Biochemist: How does a small protein grip a patch of leucines, methionines and aromatic rings while also satisfying the polar groups among them? That is the problem at this site on 3-dehydroquinate dehydratase from Methanothermobacter thermautotrophicus.

The target is: MNTKICVPVFEKTAPEVTESAGRAIDAGADILEIRIDGLQNPGEVNIRELIEDIGFPVIATNRSPVEGGHFSGSEDERIKLLMAAAEVADFVDIELSSAREDIERVTGSARRSIVSYHNFRETPSLEALLRIVRMAKEMGDIAKVAVMPENLADTLVVLQLLTFEEDTVAISMGELGKYTRVAAALFGSPITFASMGRGTAPGQMDVDVTRKMIGELMPED

The starting minibinder is: SEEENIERLAAKVARVPVPHRALIIILRYFVPNDGPDDAVRKIANASSALEAFRAFVRFLYEKDERRAQ

Predicted starting complex, target first:
């Protein structure tokens, strides 16, 4: 199973999203994450058409402010935009912290879904992460956890999670966890996130570095 | 238990074509280290993927101990 390299696209306007998507594709992304919460005036953008015009695999994300996002409208507006994107995107990402009804609406609109959890302060215990992942997979196709390590032992907890759960993306963020963005491929993570420069989460690396390192860890025959 | 978790991780690492090399690459490029050569030697000389991974884990724990002091 090959890990896909996803590049987040975080831009203020639809033309900039399209331009940045083109650059990410040229840089070697396998899939893009369109961060709808980056748009300055998302209600004025035809989200469905924007994603269709890119013509490349997409995760649609409208990151909740609660989990580090930038969307400034109401929760109802956030969910409606995400549902519209879900109809045409390959994946949708919705946070486990969202209302259960909203998660069901978004995942019901999507081809495939990622239910995500972000903790920018600490790494919960393995037992807590297992509960989070299992709850997420009750509601969506793929669980995603991204957590902040306080030490290197915390990074092993994230990798341990992947030995118990398939269809799970697990990330140890920050400088201490940076290696897990490549190492998680050894443990079955289906997606890793990389950047073309400025990242959208602590510890992201350039696309080309990420691809090279994964290739070196798991040379293909 | 911790031992069981280490064994589970090692089993995954053992599935790549060259487990010792993969662990050395990770250690050298991504994990902050004041003296990686000793850990690299222990990983390279390990008799199995499990022992290579144990050496990798020991290095991470030792690094954490130094950071805490």
């Amino acid at each position: 199973m090959n890990t896909k390299i996803c590049v987040p696209v975080f831009e203020k306007t639809a033309p900039e999203v399209t331009e940045s998507a083109g650059r990410a594709i040229d840089a070697g992304a396998d899939i893009l994450e369109i961060r709808i919460d980056g748009l300055q005036n998302p209600g004025e953008v035809n989200i469905r058409e924007l994603i269709e015009d890119i013509g490349f695999p997409v995760i649609a994300t409208n990151r909740s402010p609660v989990e580090g996002g930038h969307f400034s409208g109401s929760e109802d507006e956030r969910i409606k935009l995400l549902m519209a994107a879900a109809e045409v995107a390959d994946f949708v990402d919705i946070e486990l912290s969202s209302a259960r009804e909203d998660i069901e609406r978004v995942t019901g609109s999507a081809r495939r879904s990622i239910v995500s959890y972000h903790n920018f302060r600490e790494t919960p215990s393995l037992e807590a992460l297992l509960r989070i992942v299992r709850m997420a997979k009750e509601m969506g196709d793929i669980a995603k956890v991204a957590v902040m390590p306080e030490n290197l032992a915390d990074t092993l907890v994230v990798l341990q999670l992947l030995t118990f759960e398939e269809d799970t993306v697990a990330i140890s963020m920050g400088e201490l966890g940076k290696y897990t963005r490549v190492a998680a491929a050894l443990f079955g993570s289906p997606i890793t996130f990389a950047s073309m420069g400025r990242g959208t989460a602590p510890g992201q690396m350039d696309v080309d570095v990420t691809r090279k390192m994964i290739g070196e860890l798991m040379p293909e025959d | 238990s911790e031992e069981e978790n280490i064994e589970r991780l090692a089993a995954k690492v053992a599935r790549v074509p060259v487990p010792h090399r993969a662990l050395i690459i990770i250690l050298r490029y991504f994990v902050p280290n004041d003296g990686p050569d000793d850990a690299v030697r222990k990983i390279a000389n390990a008799s199995s993927a499990l022992e290579a991974f144990r050496a990798f884990v020991r290095f991470l724990y030792e690094k954490d101990e130094r950071r805490a002091q």

Structural biologist: Every structure and effect here comes from a computed prediction of the interface, not from measurement. The binder has 69 residues, so higher numbers belong to the target. Binder helix 1 lies against Gln160, Thr163 and Phe187, helix 2 against Tyr179, Met213 and Leu217, and helix 4 against Leu152 and Leu156. Each variant is made from and compared with the reference, the best design so far.

Biochemist: Does N5Y+V16I+D64H do anything to binding?

Structural biologist: Yes, it is predicted to weaken it greatly. Binder Asp64 hydrogen-bonds to the backbone of target Leu152 and Ala153, whereas His64 lies against Leu176. The binder shifts, moving position 5 from Gln160 to Ala153 and position 16 from Leu186 to Thr163 and Phe187. No single mutation can be blamed.

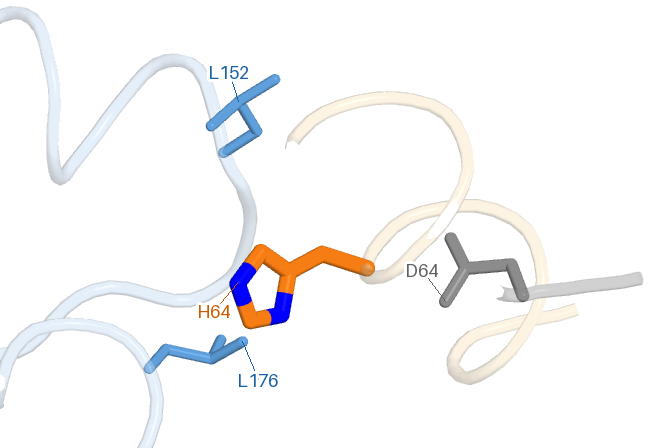
D64H near target Leu152 and Leu176, with the old binder laid onto the new pose, the old side chain gray, the new one orange and target residues blue. Each close-up shows one of several predicted models, with close polar atoms joined by dashes; the description keeps to bonds found in a majority of the models.

Biochemist: How does K12L alter the interaction?

Structural biologist: It leaves the modelled interaction essentially unaltered. Leucine in helix 1 touches target Thr163 and Phe187 as lysine does, so the hydrocarbon part of lysine may be what counts.

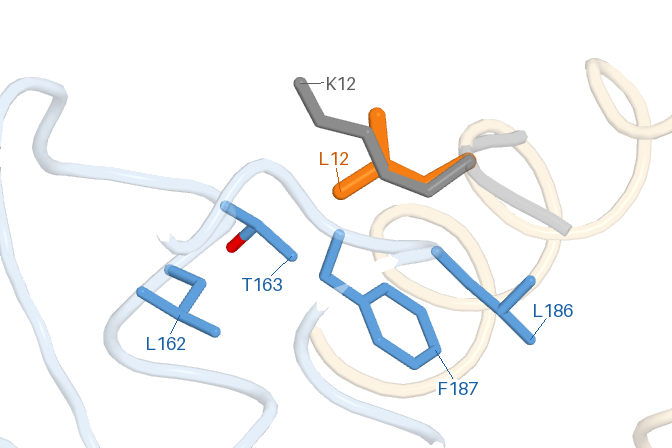
K12L beside target Leu162, Thr163, Leu186 and Phe187.

Biochemist: Would V13L hurt how the binder sticks?

Structural biologist: No, no real effect is expected, and the reference stays. The longer side chain in helix 1 keeps target Phe187 and reaches Leu159, but the binder shifts and its Arg8 loses hydrogen bonds to Thr163. Gains and losses may cancel.

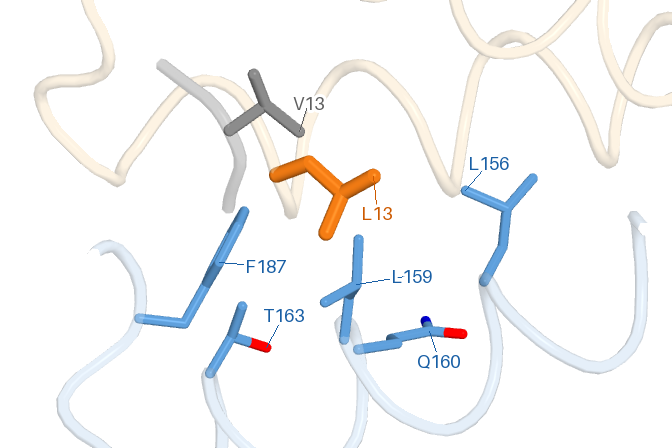
V13L near target Leu159 and Phe187, with the old binder overlaid on the new pose.

Biochemist: Is R21L+Y61F+D64L a poorer binder than the reference?

Structural biologist: Yes, far poorer by prediction. It replaces binder Arg21 and Asp64, both hydrogen-bonded to target backbone, and takes the hydroxyl from Tyr61 beside Ala153 and Leu156. The variant cannot be placed reliably, so its contacts offer no explanation.

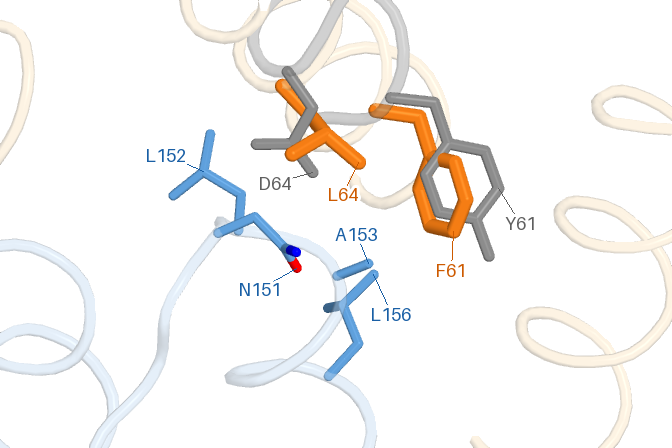
D64L and Y61F with target Asn151, Leu152, Ala153 and Leu156.

Biochemist: Does F30Y change binding at all?

Structural biologist: Yes, it weakens predicted binding. This helix 2 ring stays among target Tyr179, Met205 and Met213 but trades Val182 for Val209. A hydroxyl is probably costly to bury in such greasy surroundings.

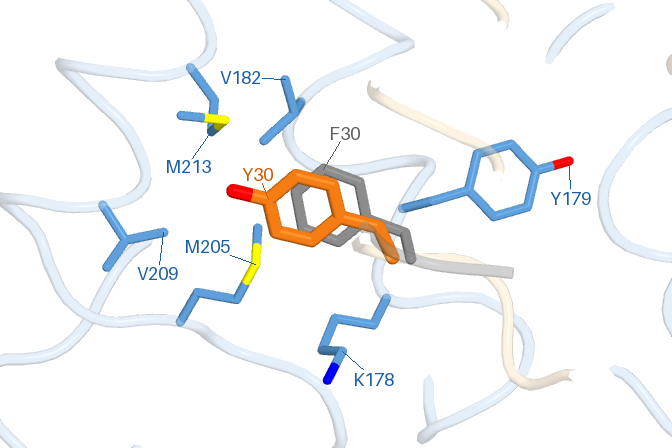
F30Y among target Tyr179, Val182, Met205, Val209 and Met213.

Biochemist: What does D64Q do to the interaction?

Structural biologist: The computed interaction is greatly diminished. Glutamine still touches target Asn151 and Leu152 and bonds to the Leu152 backbone, but the bond to Ala153 is gone. Leu152 and Ala153 begin a helix, where exposed backbone NH groups plausibly prefer a short, negatively charged partner.

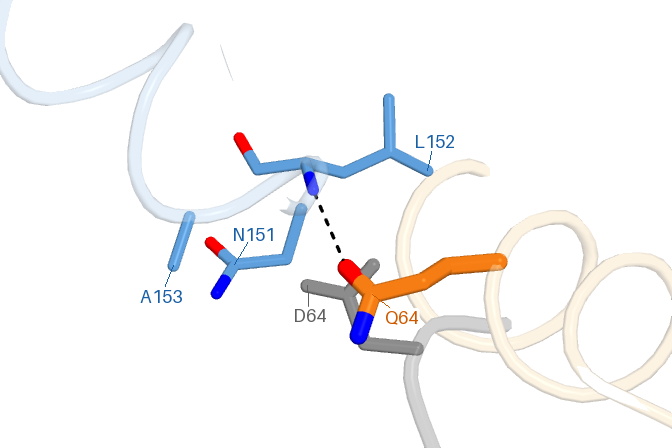
D64Q beside target Asn151, Leu152 and Ala153.

Biochemist: Would D64I hurt binding?

Structural biologist: Yes, it is predicted to hurt badly. Isoleucine rests against target Leu152 and Ala153, but its side chain cannot accept hydrogen bonds. Nonpolar contact apparently cannot replace what aspartate supplies.

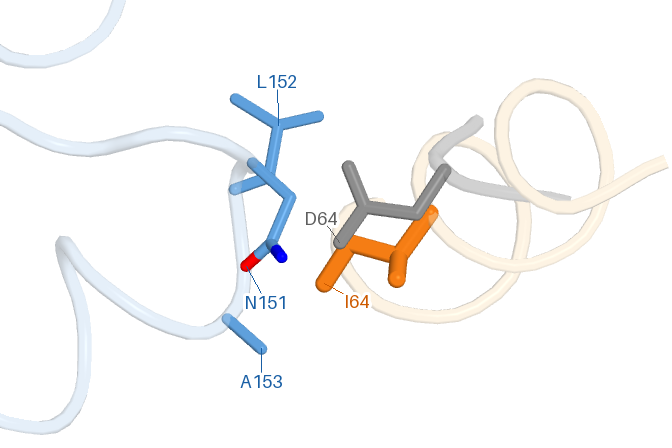
D64I beside target Asn151, Leu152 and Ala153.

Biochemist: Does R21W+F56I+R67F bind less well than the reference?

Structural biologist: Yes, it is expected to bind far less well. In the reference, binder Arg21 bonds to the Glu216 backbone, Phe56 grazes Tyr179 and Arg67 leans on Leu176. No trustworthy arrangement emerges for the variant, so the cause remains open.

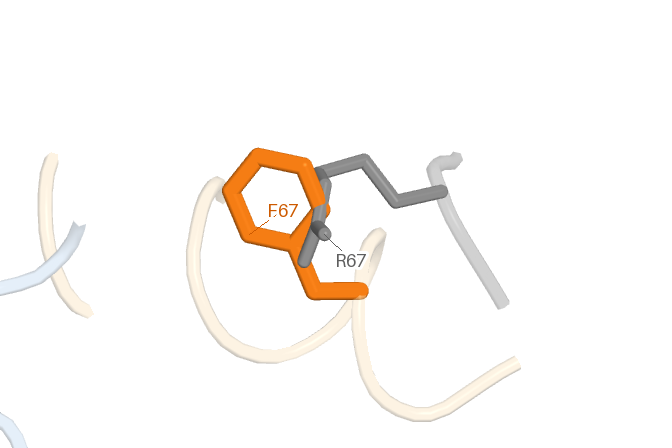
R67F, with the old binder overlaid on the new pose and no target residue near enough to draw.

Biochemist: Does K12M+R21T+R67T have any effect?

Structural biologist: Yes, it weakens modelled binding. Met12 keeps target Thr163 and Phe187, but neither threonine holds a steady contact where the arginines reach Glu216 and Leu176. Lost reach is a plausible cause, though the mutations are not separated.

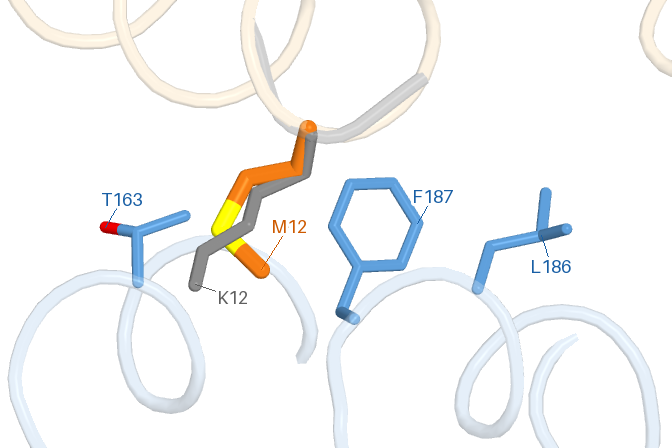
K12M beside target Thr163, Leu186 and Phe187.

Biochemist: Tell me how L9W alters the interaction.

Structural biologist: The predicted interaction is sharply diminished. Tryptophan keeps leucine's contacts with target Leu159, Gln160, Thr163 and Phe187, adding Leu156 and a hydrogen bond to Gln160. However, binder Asn5 loses Gln160 and Arg8 loses its bonds to Thr163, so the bulky ring may unseat its helix 1 neighbors.

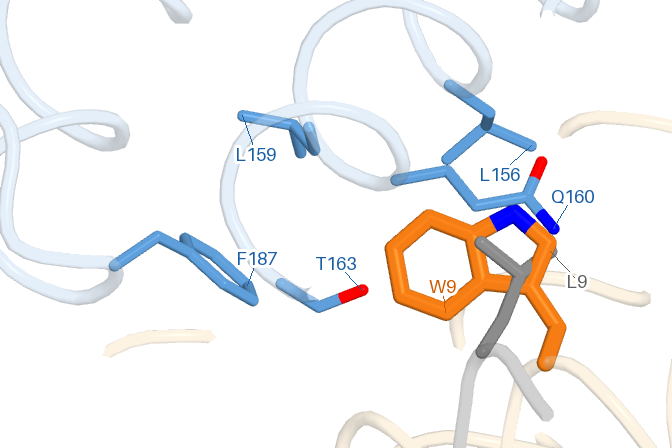
L9W among target Leu156, Leu159, Gln160, Thr163 and Phe187, with the old binder overlaid on the new pose.

Biochemist: Would N5V harm the binder's grip?

Structural biologist: Yes, it is predicted to. Valine touches target Gln160 as asparagine does, but binder Leu9, a turn along helix 1, loses Gln160 and Thr163. A branched, nonpolar side chain may sit awkwardly beside the glutamine amide.

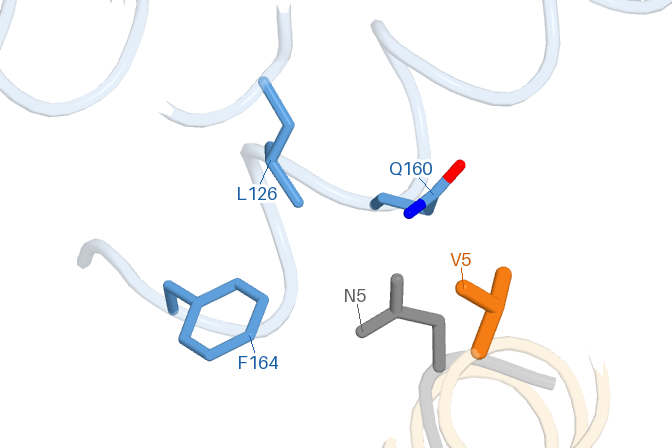
N5V with target Leu126, Gln160 and Phe164.

Biochemist: Is N5S a poorer binder than the reference?

Structural biologist: No, it is modelled as about equivalent. Serine also keeps target Gln160, and being small and polar, it may stand in for asparagine better than valine does.

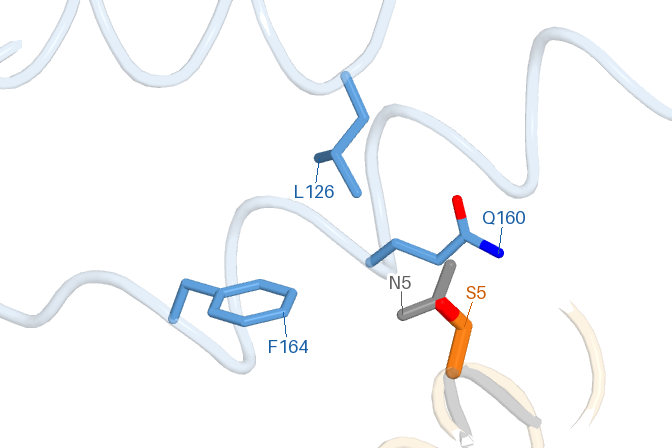
N5S with target Leu126, Gln160 and Phe164.

Biochemist: Does K12Y do anything to binding?

Structural biologist: Yes, it is expected to weaken it. Tyrosine meets target Gln160 and Phe164 instead of Thr163 and Phe187, the binder shifts, and Arg8 loses its bonds to Thr163. The ring may not fit where lysine or leucine does.

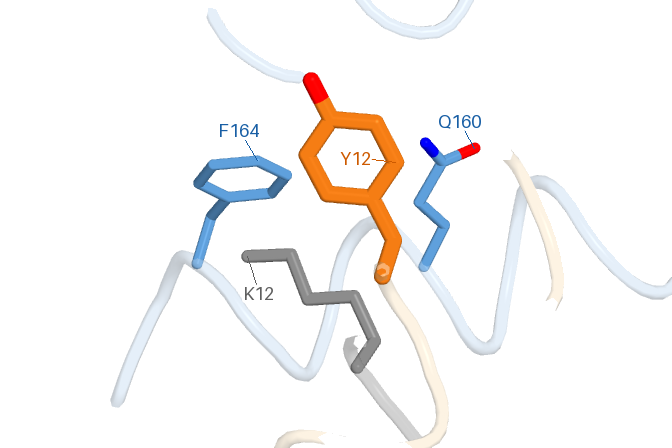
K12Y near target Gln160 and Phe164, with the old binder overlaid on the new pose.

Biochemist: How does R8F affect the interaction?

Structural biologist: The computed interaction is diminished. Binder Arg8 lies against Thr163 and Phe164 and hydrogen-bonds to the threonine's side chain and backbone. Phenylalanine cannot make those bonds and only brushes Gln160, apparently gaining too little in exchange.

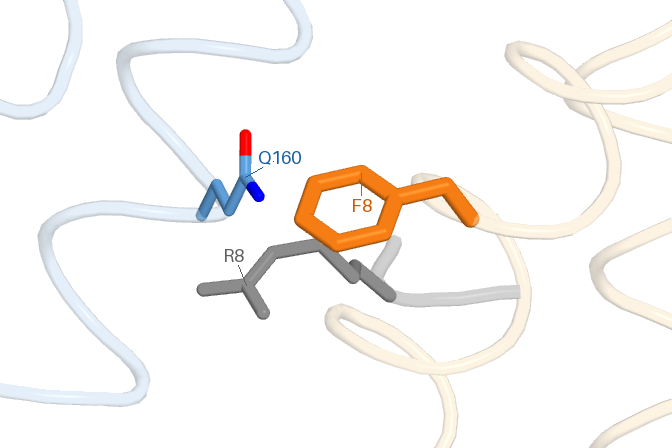
R8F near target Gln160, with the old binder overlaid on the new pose.

Biochemist: Would L9T+V13L+A22H hurt binding?

Structural biologist: No, it is predicted to help, and this becomes the reference. The binder shifts, giving up the Arg8 bonds to Thr163. Thr9 touches target Leu156 and Gln160, leaving Leu159 and Phe187 to Leu13, while Lys12 gains Leu126, Gln160 and Phe164. In helix 2, His22 adds Leu186 and a bond to the Leu217 backbone. A smaller residue 9 may complement a larger residue 13, but this variant isolates neither.

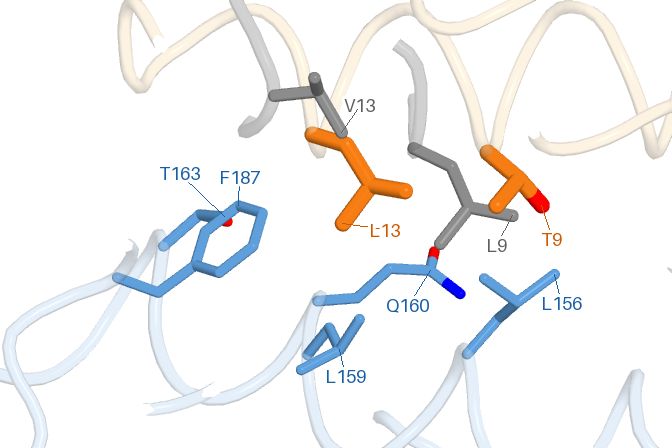
L9T and V13L among target Leu156, Leu159, Gln160 and Phe187, with the old binder overlaid on the new pose.

Biochemist: Is H22A a poorer binder than this reference?

Structural biologist: No, it is slightly better by prediction, and alanine is carried forward. It loses the backbone bond but keeps target Leu186 and Leu217, while binder Ile25 gains Glu216 and Ile26 gains Leu217. Helix 2 may settle better with less bulk. The preceding gain therefore seems to belong to L9T+V13L.

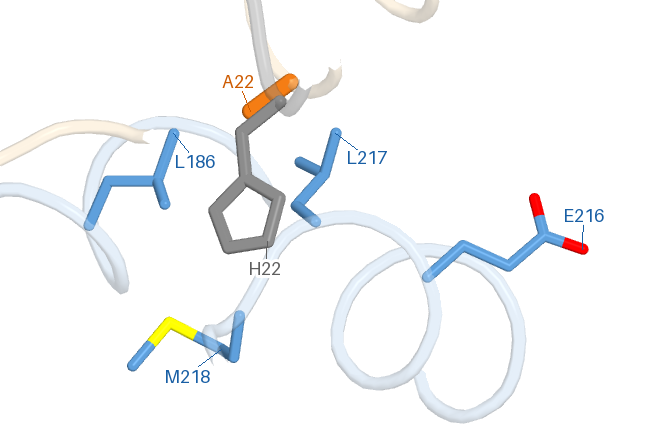
H22A beside target Leu186, Glu216, Leu217 and Met218.

Biochemist: Does K63V change binding at all?

Structural biologist: Yes, it slightly strengthens predicted binding and joins the reference. Both side chains touch target Leu152 from helix 4. Valine may suit that nonpolar neighbor better, but no new contact explains the gain.

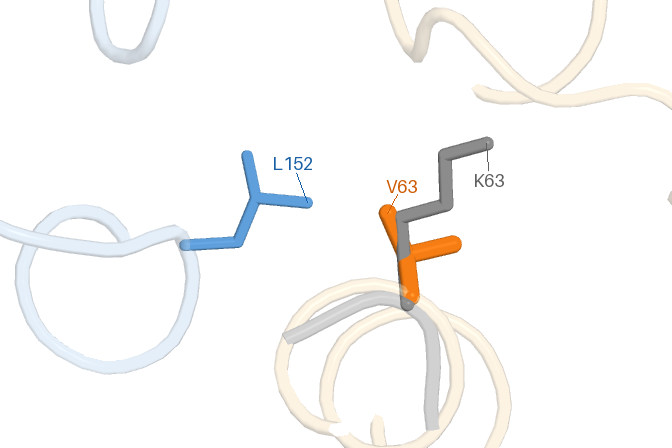
K63V beside target Leu152.

Biochemist: How does V31F alter the interaction?

Structural biologist: The modelled interaction is slightly enhanced, and the mutation is kept. In the reference, Val31, in the loop after helix 2, scarcely reaches target Leu152. Phenylalanine rests against both Leu152 and Tyr179, probably filling space between them.

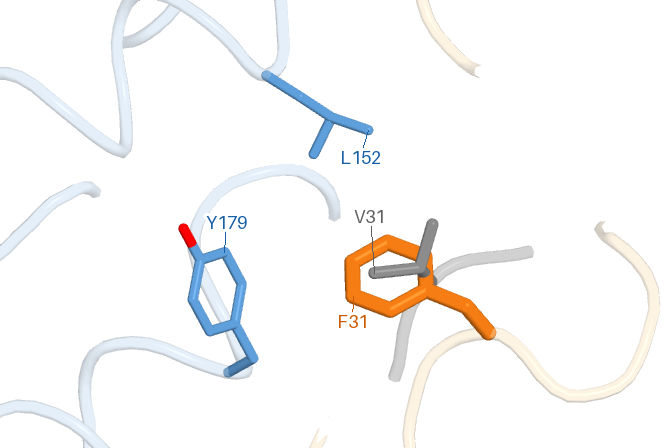
V31F beside target Leu152 and Tyr179.

Biochemist: Which design ranks best overall?

Structural biologist: The one carrying L9T+V13L+V31F+K63V. It is predicted to bind far better than the start, and its interface is modelled with confidence.

Its sequence is: SEEENIERTAAKLARVPVPHRALIIILRYFFPNDGPDDAVRKIANASSALEAFRAFVRFLYEVDERRAQ

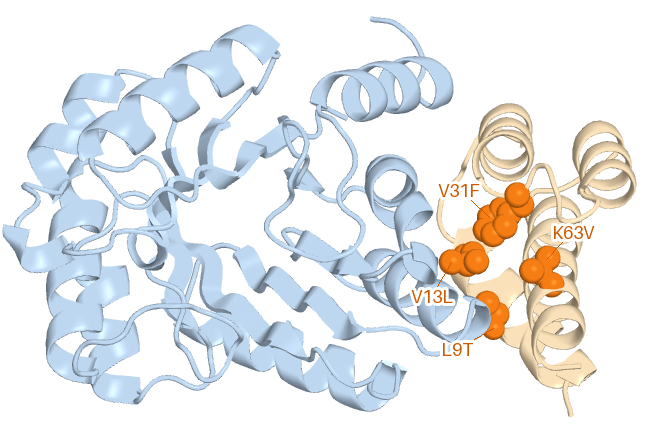
The whole final complex, with the target pale blue, the binder pale orange and side chains that differ from the start as orange spheres.

Biochemist: What does this target want from a binder?

Structural biologist: The predictions favor a broad nonpolar face with a precise polar anchor. The anchor is binder Asp64, bonded to the backbone of target Leu152 and Ala153. Nearby, Val57, Leu60 and Tyr61 cover Leu156, while valine at 63 and phenylalanine at 31 each add a little around Leu152. Helix 2 does best with phenylalanine at 30, among Tyr179, Val182 and the methionines, and slightly prefers alanine to histidine at 22, with Ile25 and Ile26 alongside on Leu217. In helix 1, the favored pairing is a small threonine at 9 with leucine at 13 reaching Leu159 and Phe187.

The predictions argue against replacing Asp64, adding a hydroxyl at 30 or, in the starting pose, putting valine at 5 or aromatic rings at 8, 9 or 12. Replacing the arginines at 21 and 67 also looks risky, though that evidence comes only from combined mutations. An extra hydrogen bond, as with Trp9 or His22, does not by itself improve predicted binding, so each side chain is best judged together with what its neighbors gain or lose.